The binder, an antibody Fv, covered a patch of strands and adjoining loops on a DUF951 domain-containing protein from Chloroflexota. This surface mixed basic side chains with leucines, a tryptophan, a proline, histidines and cysteines.

Target: MTQLDIQVDDVVHLRKQHPCGGWQWRVFRIGADIGIVCLTCHRRLMLPRHKFRKAIKTIEHRRSAQPENGDSLLLSESSTSGNP

Starting design: VH: QVQLVQSGAEVKKPGASVKVSCKASGYTFTSYYIHWVRQAPGQGLEWMGYINPGNGNTKYAQNFQDRVTMTRDTSISTAYMELSRLRSDDTAVYYCARLFIFDNEEDKRDYWGQGTTVTVSS VL: DIVMSQSPSSLSASVGDRVTITCKSSQSIYYDLDEENALAWYQQKPGKSPKLLIYWASTRASGVPDRFSGSGSGTDFTLTISSLQPEDFATYYCQQQLSGITFGQGTKLEIK

Folding the sequences together gives this model.
């Protein structure tokens, strides 16, 4: 099983738009399952790691020595044609 | 508490435009999408599109893509739907709605405006 | 676009009857991430705004009586009213929420 390079507070952009219209989710828990919360509708999901890995397109690491920045690239709607 | 209040009835001629307003109260306007749905006399419900009031992003139904514009003014918690190049078959009641779609609200319900009748006649 | 087809278009029934309305989508409306079907049922009475009855195919909205139930998955969905009451005579719509919004054409439920 491939390891994921994710941290709590990471913001992920999913490959598919959520029916609420949102694209971006924050990681709130990392364990056997990954907990994510939709930044648009606040729906909370616990996903098996393999399902999470298949669902995400990009990861923005928000945790660092730096304070949280309101200027998130994932929140600015990625206009890049980045590959999965 | 949640309330959506729409502008009054309109009578228009073919070729004109109409702009319907939807004033929201009782909740954080920018946190929930506003949908627009119309209903012609004796007909079913027809979705027109939505706006995200937080950033102004929209999605339009294919049938309206080239004639509808949805906007909002966050300073007065008001959404707008403008339909251009009106035809007689645009005669309908136009609703704004805060639809329940995959959200985390404790209260599991929609909120709808009262409807705005738009009559298009030559 | 996802097309929603309802059956029947109209239905006559008596108070106390069990009624069933079906809805078929042109493609699956199952959403993998949430593991839910993006299907809602609405009730509309003449001169009134629509009212949400069922979301996620089978979950009742707030304040909806338990005689209303939804079932189905993928492309085939059913609304059941187990014991029809006088206030249930209305038009019923299914709605997909997976990609934009599409309503079925409606089912008018009339008193026999």
């Amino acid at each position: 099983m491939t390891q994921l390079d994710i941290q709590v507070d990471d913001v992920v952009h999913l490959r598919k738009q959520h029916p609420c219209g949102g694209w971006q989710w924050r990681v709130f828990r990392i364990g056997a399952d990954i907990g994510i919360v939709c930044l648009t509708c606040h729906r909370r999901l616990m996903l098996p790691r393999h399902k999470f890995r298949k669902a995400i397109k990009t990861i923005e690491h928000r945790r660092s020595a730096q304070p949280e920045n309101g200027d998130s690239l994932l929140l600015s709607e990625s206009s890049t044609s980045g590959n999965p | 508490q949640v309330q959506l209040v729409q502008s009054g009835a309109e009578v228009k001629k073919p070729g004109a435009s109409v702009k319907v307003s939807c004033k929201a109260s009782g909740y954080t306007f920018t946190s929930y999408y506003i949908h627009w749905v119309r209903q012609a006399p004796g007909q079913g419900l027809e979705w027109m599109g939505y706006i995200n009031p937080g950033n102004g992003n929209t999605k339009y139904a294919q049938n309206f893509q080239d004639r509808v514009t949805m906007t909002r003014d966050t300073s007065i918690s008001t959404a707008y739907m403008e339909l251009s190049r009106l035809r007689s078959d645009d005669t309908a009641v136009y609703y704004c709605a805060r639809l329940f779609i995959f959200d985390n609200e404790e209260d599991k319900r929609d909120y709808w405006g009262q409807g705005t009748t738009v009559t298009v006649s030559s | 676009d996802i097309v929603m087809s309802q059956s029947p278009s109209s239905l006559s029934a008596s108070v106390g009857d069990r009624v069933t309305i079906t809805c078929k989508s042109s493609q699956s409306i199952y959403y993998d991430l949430d593991e839910e079907n993006a299907l809602a049922w609405y009730q509309q009475k003449p001169g009134k705004s629509p009212k949400l009855l069922i979301y996620w195919a089978s979950t009742r909205a707030s304040g909806v009586p338990d005689r209303f139930s939804g079932s189905g998955s993928g492309t085939d969905f059913t609304l059941t009213i187990s014991s029809l009451q006088p206030e249930d005579f209305a038009t019923y719509y299914c709605q997909q929420q997976l990609s934009g919004i599409t309503f079925g054409q409606g089912t008018k439920l009339e008193i026999k």

All structures and outcomes here came from computational prediction, with no assay behind them. Each step was compared with the baseline, the best design up to that point. Binder residues carry the prefix VH or VL, and all others belong to the target. Numbering runs sequentially along each chain rather than by an antibody scheme.

## Step 1: VL 31 and 34

In CDR-L1, VL Tyr31 to Asp was paired with VL Asp34 to Ala. The starting design had no reliable pose from which to read contacts. Predicted affinity declined. The variant could not be placed reliably either, which left the loss unexplained.

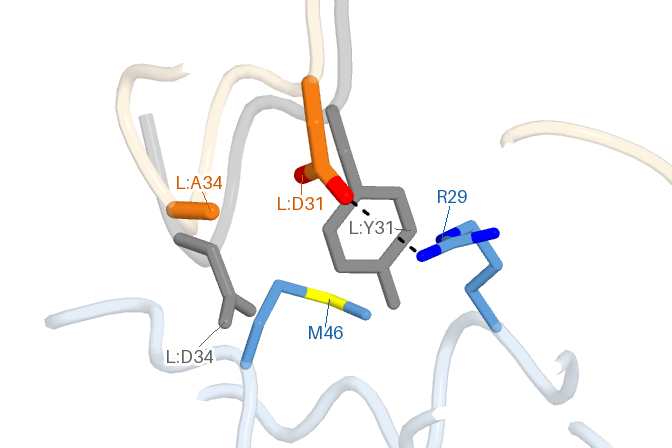
VL Tyr31 to Asp and VL Asp34 to Ala, with the old binder laid onto the new pose, old side chains in gray, new ones in orange, and target Arg29 and Met46 in blue. Dashes in these pictures mark polar contacts in a single prediction; some don't hold up in repeat predictions, and the text doesn't count them.

## Step 2: VH 100

VH Phe100 to Asn changed a CDR-H3 residue whose contacts were likewise unknown. The substitution greatly improved predicted binding, and the variant became the baseline. VH Asn100 lay against Cys41 and hydrogen-bonded to its backbone. A small amide probably suited this exposed backbone better than a bulky, nonpolar ring.

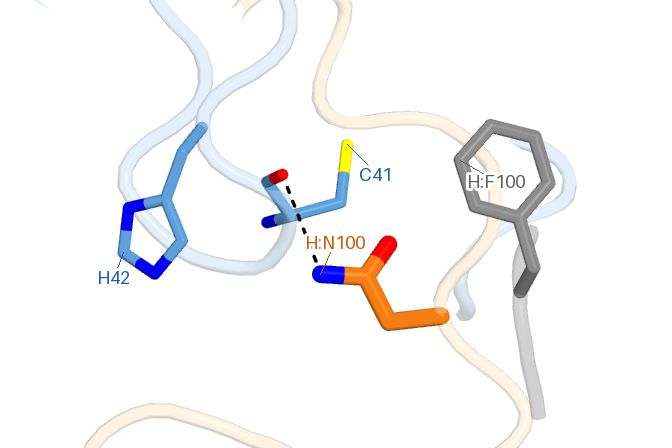
VH Phe100 to Asn near Cys41 and His42, with the old binder laid onto the new pose.

## Step 3: VL 38

VL Ala38 to Tyr enlarged a CDR-L1 residue resting on Pro19. This impaired modelled binding. The tyrosine kept that contact and hydrogen-bonded to His18, and VL Glu36 gained a salt bridge with Arg43, but VH Tyr32 left His42. The large ring may have shifted the fit at a cost the new bonds could not repay.

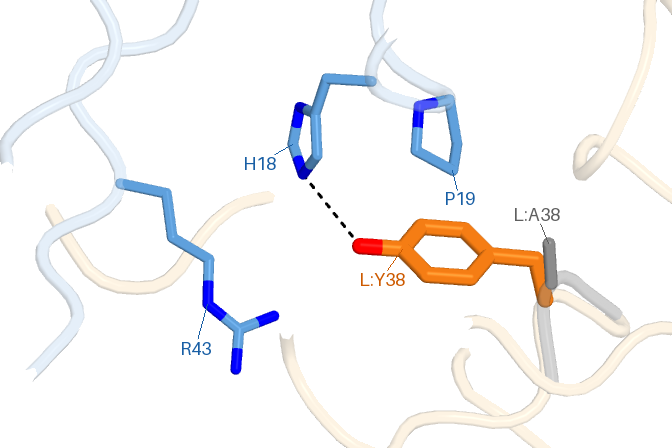
VL Ala38 to Tyr, with His18, Pro19 and Arg43.

## Step 4: VH 59

VH Lys59 to Leu removed a charge in CDR-H2 that only grazed Gln17. When it was introduced, computed binding weakened sharply. No dependable pose remained, and so faint a contact did not explain the loss.

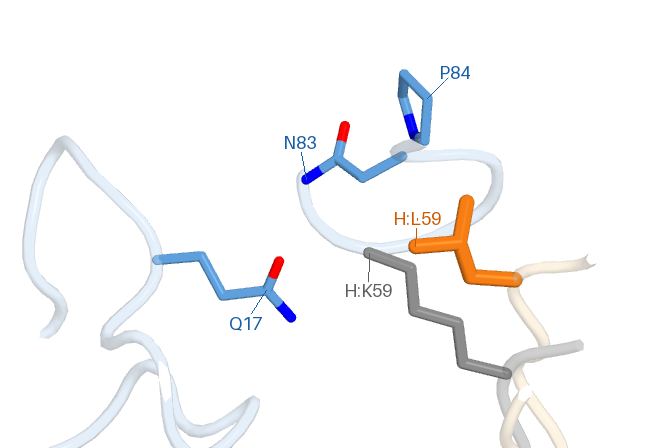
VH Lys59 to Leu, with Gln17, Asn83 and Pro84.

## Step 5: VL 32

VL Asp32 to Tyr altered a CDR-L1 residue whose backbone hydrogen-bonded to Lys51. Once it was made, the binder was expected to grip far more loosely, and its placement became uncertain. A backbone bond needs no particular side chain, so the cause may have been added bulk or the loss of negative charge beside a basic surface.

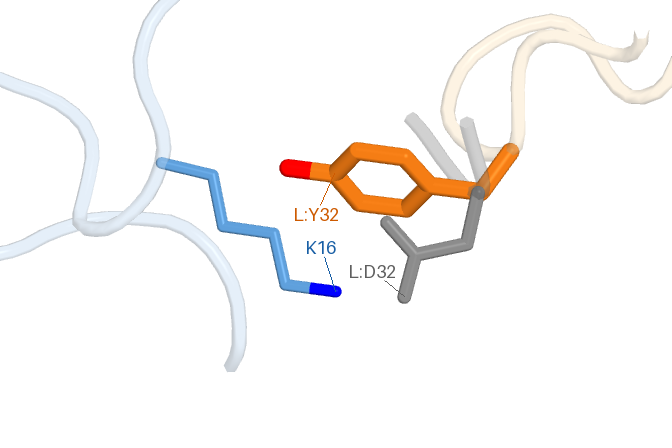
VL Asp32 to Tyr, with Lys16.

## Step 6: VH 102 and VL 33

VH Phe102 to Pro came with VL Leu33 to Tyr. The CDR-H3 phenylalanine had touched His18, Pro19, Cys20, Cys41 and Arg43, its backbone bonding to Arg43. The CDR-L1 leucine had nestled among Leu14, Trp25, Leu45 and Leu47, its backbone bonding to Lys51.

Modelling suggested that the binder lost much of its affinity, along with any clear pose. Either substitution could have been responsible: proline lacks both an aromatic face and a backbone NH, while tyrosine is larger and more polar than leucine.

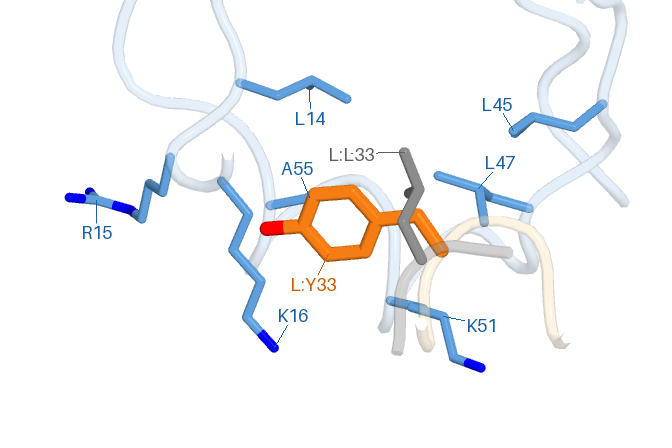
VL Leu33 to Tyr, with Leu14, Lys16, Leu45, Leu47 and Lys51.

## Step 7: VH 105 and VL 56

VH Glu105 to Trp, in CDR-H3, accompanied VL Trp56 to Tyr, in CDR-L2. The glutamate had lain against Arg44, and the original tryptophan against Pro19 and Arg43. In silico, affinity fell far below the baseline, and the new contacts could not be trusted. Losing an acid beside arginine or shrinking the aromatic surface might each have contributed.

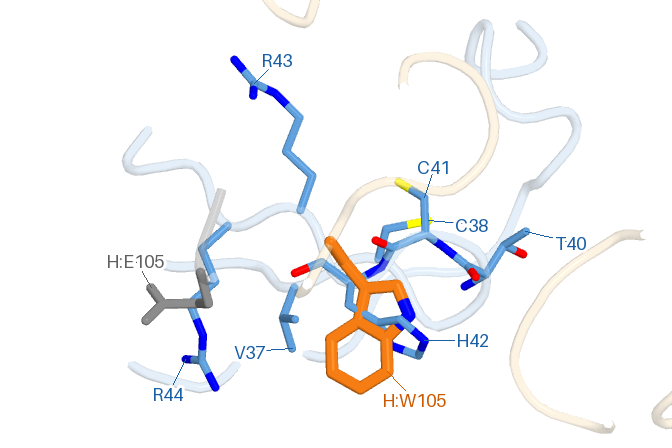
VH Glu105 to Trp near Cys41, His42, Arg43 and Arg44, with the variant laid onto the baseline pose.

## Step 8: VL 33

VL Leu33 to Phe changed only the residue among Leu14, Trp25, Leu45 and Leu47. The effect was a large drop in predicted binding, with no settled pose. Both side chains are hydrophobic, so this cluster probably selected for size and shape too.

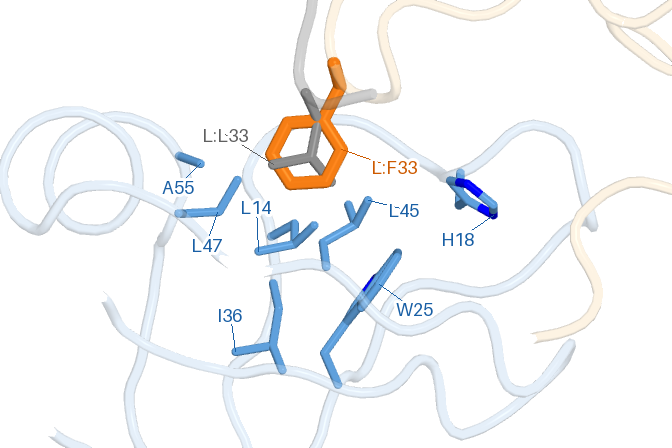
VL Leu33 to Phe, with Leu14, Trp25, Leu45 and Leu47.

## Step 9: VH 100 and VL 31

VH Asn100 to Phe was combined with VL Tyr31 to Leu. The asparagine had bonded to the Cys41 backbone. The tyrosine had bonded to the backbones of Lys16 and Gln17 and rested along Gln17, His18 and Pro19. The pair severely impaired modelled binding and left the pose in doubt. Given step 2, restoring VH Phe100 could have sufficed, so little could be concluded about the leucine.

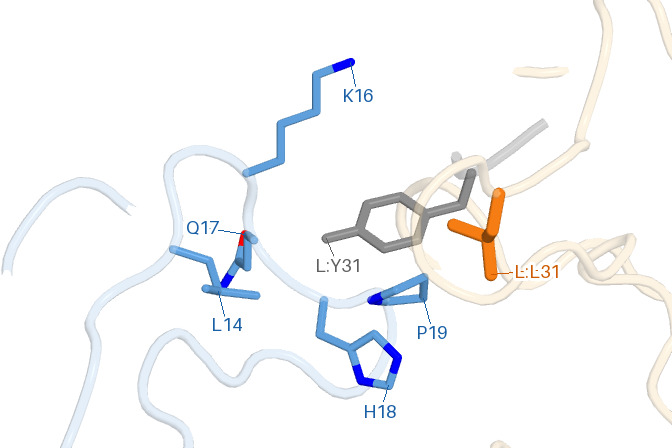
VL Tyr31 to Leu, with Lys16, Gln17, His18 and Pro19.

## Step 10: VH 104 and VL 38

VH Asn104 to Tyr joined VL Ala38 to Asp. The CDR-H3 asparagine had hydrogen-bonded to the Arg44 backbone, and the alanine had touched Pro19. When both were introduced, computed binding weakened greatly, and no reliable pose emerged. A lost hydrogen bond and a charge pressed against proline were both plausible causes.

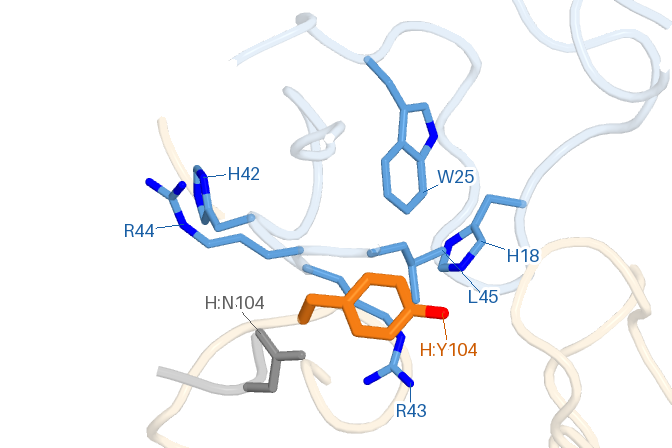
VH Asn104 to Tyr near Arg43, Arg44 and Leu45, with the variant laid onto the baseline pose.

## Step 11: VL 34 and 98

VL Asp34 to Thr was made with VL Leu98 to Asn. The aspartate had touched Arg43 and Leu45, forming a salt bridge with Arg43 and a hydrogen bond to His18. The CDR-L3 leucine had only brushed Pro19. The resulting binder was expected to hold the target far more loosely, in no definite orientation. Loss of the aspartate's bonds was a likely explanation, though the substitutions were not separated.

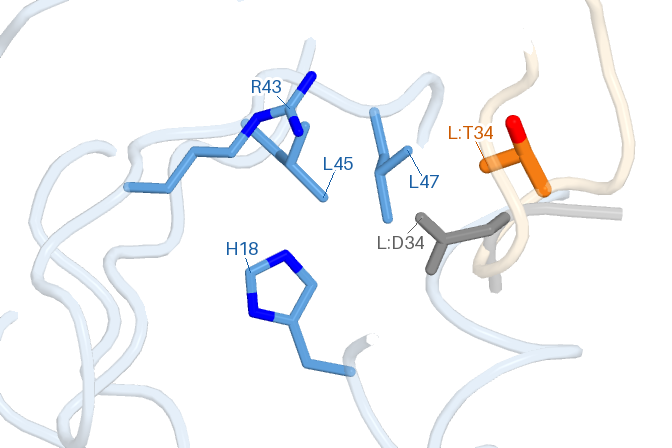
VL Asp34 to Thr, with His18, Arg43, Leu45 and Leu47.

## Step 12: VH 100

VH Asn100 to Lys replaced the amide bonded to the Cys41 backbone. Modelling suggested that the binder lost affinity. The lysine found no lasting partner, VH Phe102 slipped off Cys20 and Cys41, and VL Ala38 left Pro19, although VH Ile101 reached Pro19 and VH Glu105 formed a salt bridge with Arg43. Polarity alone apparently could not replace a short, well-placed amide.

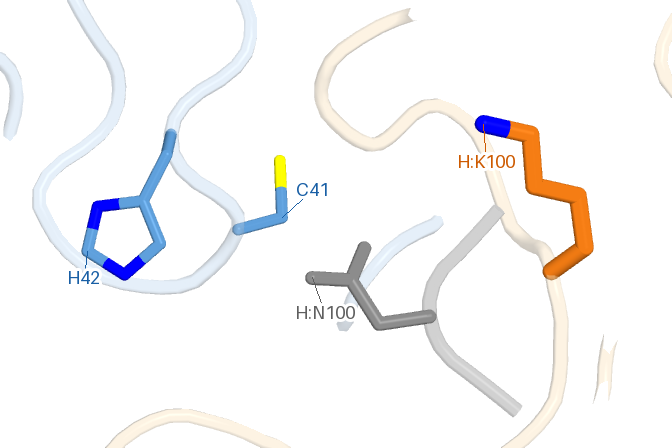
VH Asn100 to Lys, with Cys41 and His42.

## Step 13: VL 38

VL Ala38 to Val added two methyl groups at the Pro19 contact. In silico, affinity improved, and the variant became the baseline. Valine stayed on Pro19, while contacts lapsed between VH Tyr33 and Gly21, VL Tyr31 and Gln17, and VL Leu33 and Leu14. The contacts alone did not explain the gain, but valine may have filled a space too small for tyrosine.

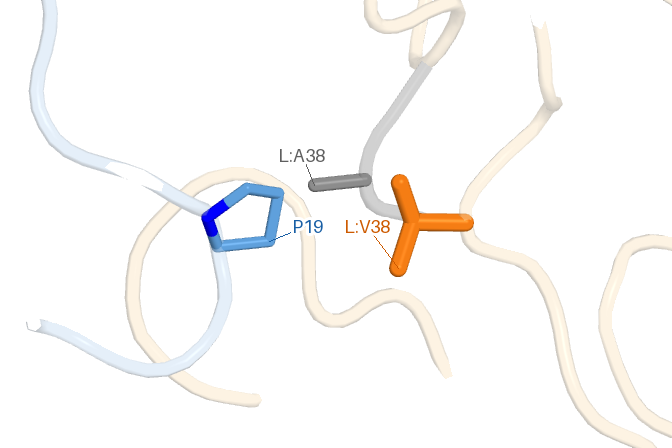
VL Ala38 to Val, with Pro19.

## Step 14: VL 33

VL Leu33 to Tyr was made alone, where the leucine touched Trp25, Leu45 and Leu47 and bonded through its backbone to Lys51. It cut predicted binding sharply. The tyrosine traded those partners for Leu14, Lys16 and Ala55. VL Tyr31 regained Gln17, but VH Phe102 lost its backbone bond to Arg43. As in step 8, an aromatic ring seemed unable to fit the leucine's place.

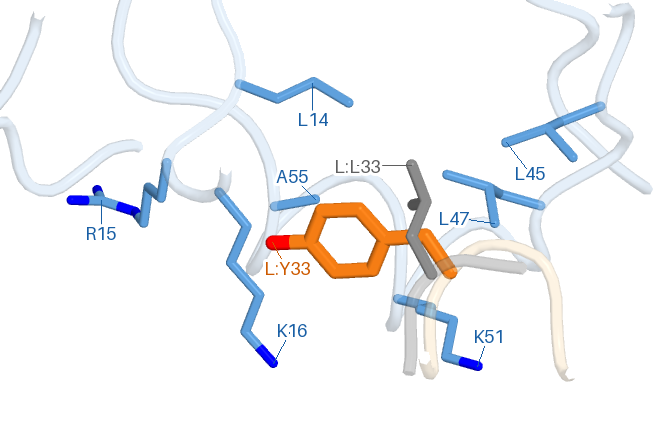
VL Leu33 to Tyr, with Leu14, Lys16, Leu45, Leu47 and Ala55.

## Step 15: VH 33

VH Tyr33 to Leu changed a CDR-H1 residue lying against Thr40. Modelled binding hardly moved, and the baseline kept its tyrosine. Leucine also reached Thr40, suggesting that this contact needed neither ring nor hydroxyl.

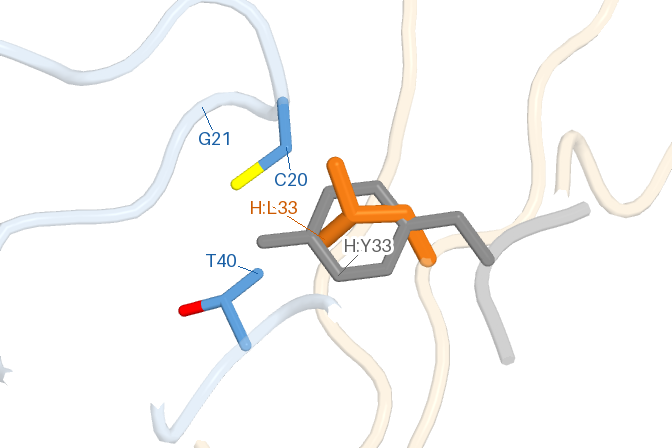
VH Tyr33 to Leu, with Cys20, Gly21 and Thr40.

## Step 16: VL 31 and 97

VL Tyr31 to Ser was paired with VL Gln97 to Met. The tyrosine had bonded to the Gln17 backbone and covered His18 and Pro19, while the CDR-L3 glutamine had grazed Pro19. With both introduced, computed binding improved, and the pair was kept. Each new residue only brushed Pro19. VL Leu33 regained Leu14, and VH Phe102 lost its backbone bond to Arg43. CDR-L1 may have settled more comfortably, but neither substitution could be credited alone.

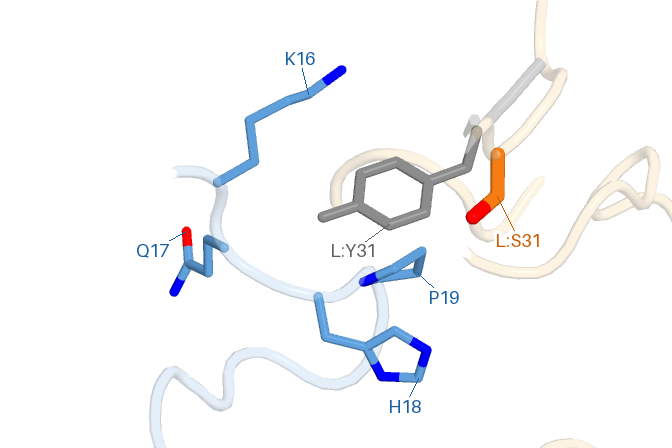
VL Tyr31 to Ser, with Lys16, Gln17, His18 and Pro19.

## What the predictions favored

The best design came from step 16 and carried VH Phe100 to Asn, VL Ala38 to Val, VL Tyr31 to Ser and VL Gln97 to Met. It ranked far above the start, with a confidently predicted interface.

Final design: VH: QVQLVQSGAEVKKPGASVKVSCKASGYTFTSYYIHWVRQAPGQGLEWMGYINPGNGNTKYAQNFQDRVTMTRDTSISTAYMELSRLRSDDTAVYYCARLNIFDNEEDKRDYWGQGTTVTVSS VL: DIVMSQSPSSLSASVGDRVTITCKSSQSIYSDLDEENVLAWYQQKPGKSPKLLIYWASTRASGVPDRFSGSGSGTDFTLTISSLQPEDFATYYCQQMLSGITFGQGTKLEIK

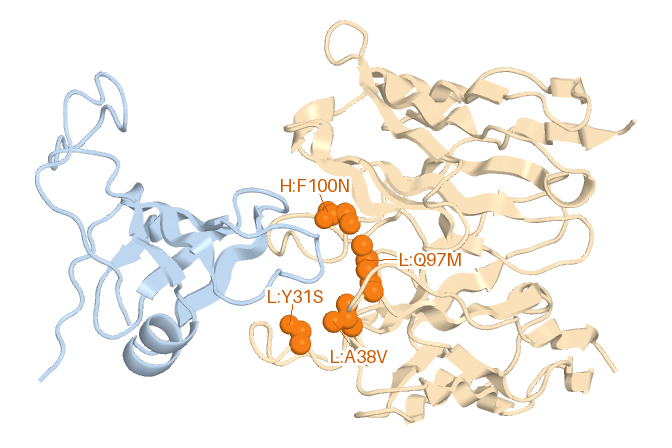
The final complex, with the target in pale blue, the binder in pale orange, and side chains that differ from the start as orange spheres.

CDR-H3 and CDR-L1 carried most of this interface. For nonpolar contact, the predictions favored leucine at VL 33, among Leu14, Trp25, Leu45 and Leu47, and a compact valine at VL 38 against Pro19. The best design also kept the rings of VH Phe102, across the cysteine-bearing loops, and VL Trp56, on Arg43, though neither was varied alone.

Around these, acids met the target's bases: VL Asp32 paired with Lys16, VL Asp34 with Arg43, VL Glu35 with Lys51, and VH Glu105 with Arg44. VH Asn104 bonded to the Arg44 backbone. A short amide was favored at VH 100, although its Cys41 bond was not among the final contacts. VH 33 accepted tyrosine or leucine, and VL 31 could be serine, at least alongside VL Met97.

The predictions disfavored aromatic rings at VL 32, VL 33, VL 38 and VH 100, lysine at VH 100, and leucine at VH 59. Overall, they favored closely sized hydrophobic side chains bordered by acids and short hydrogen-bonding groups.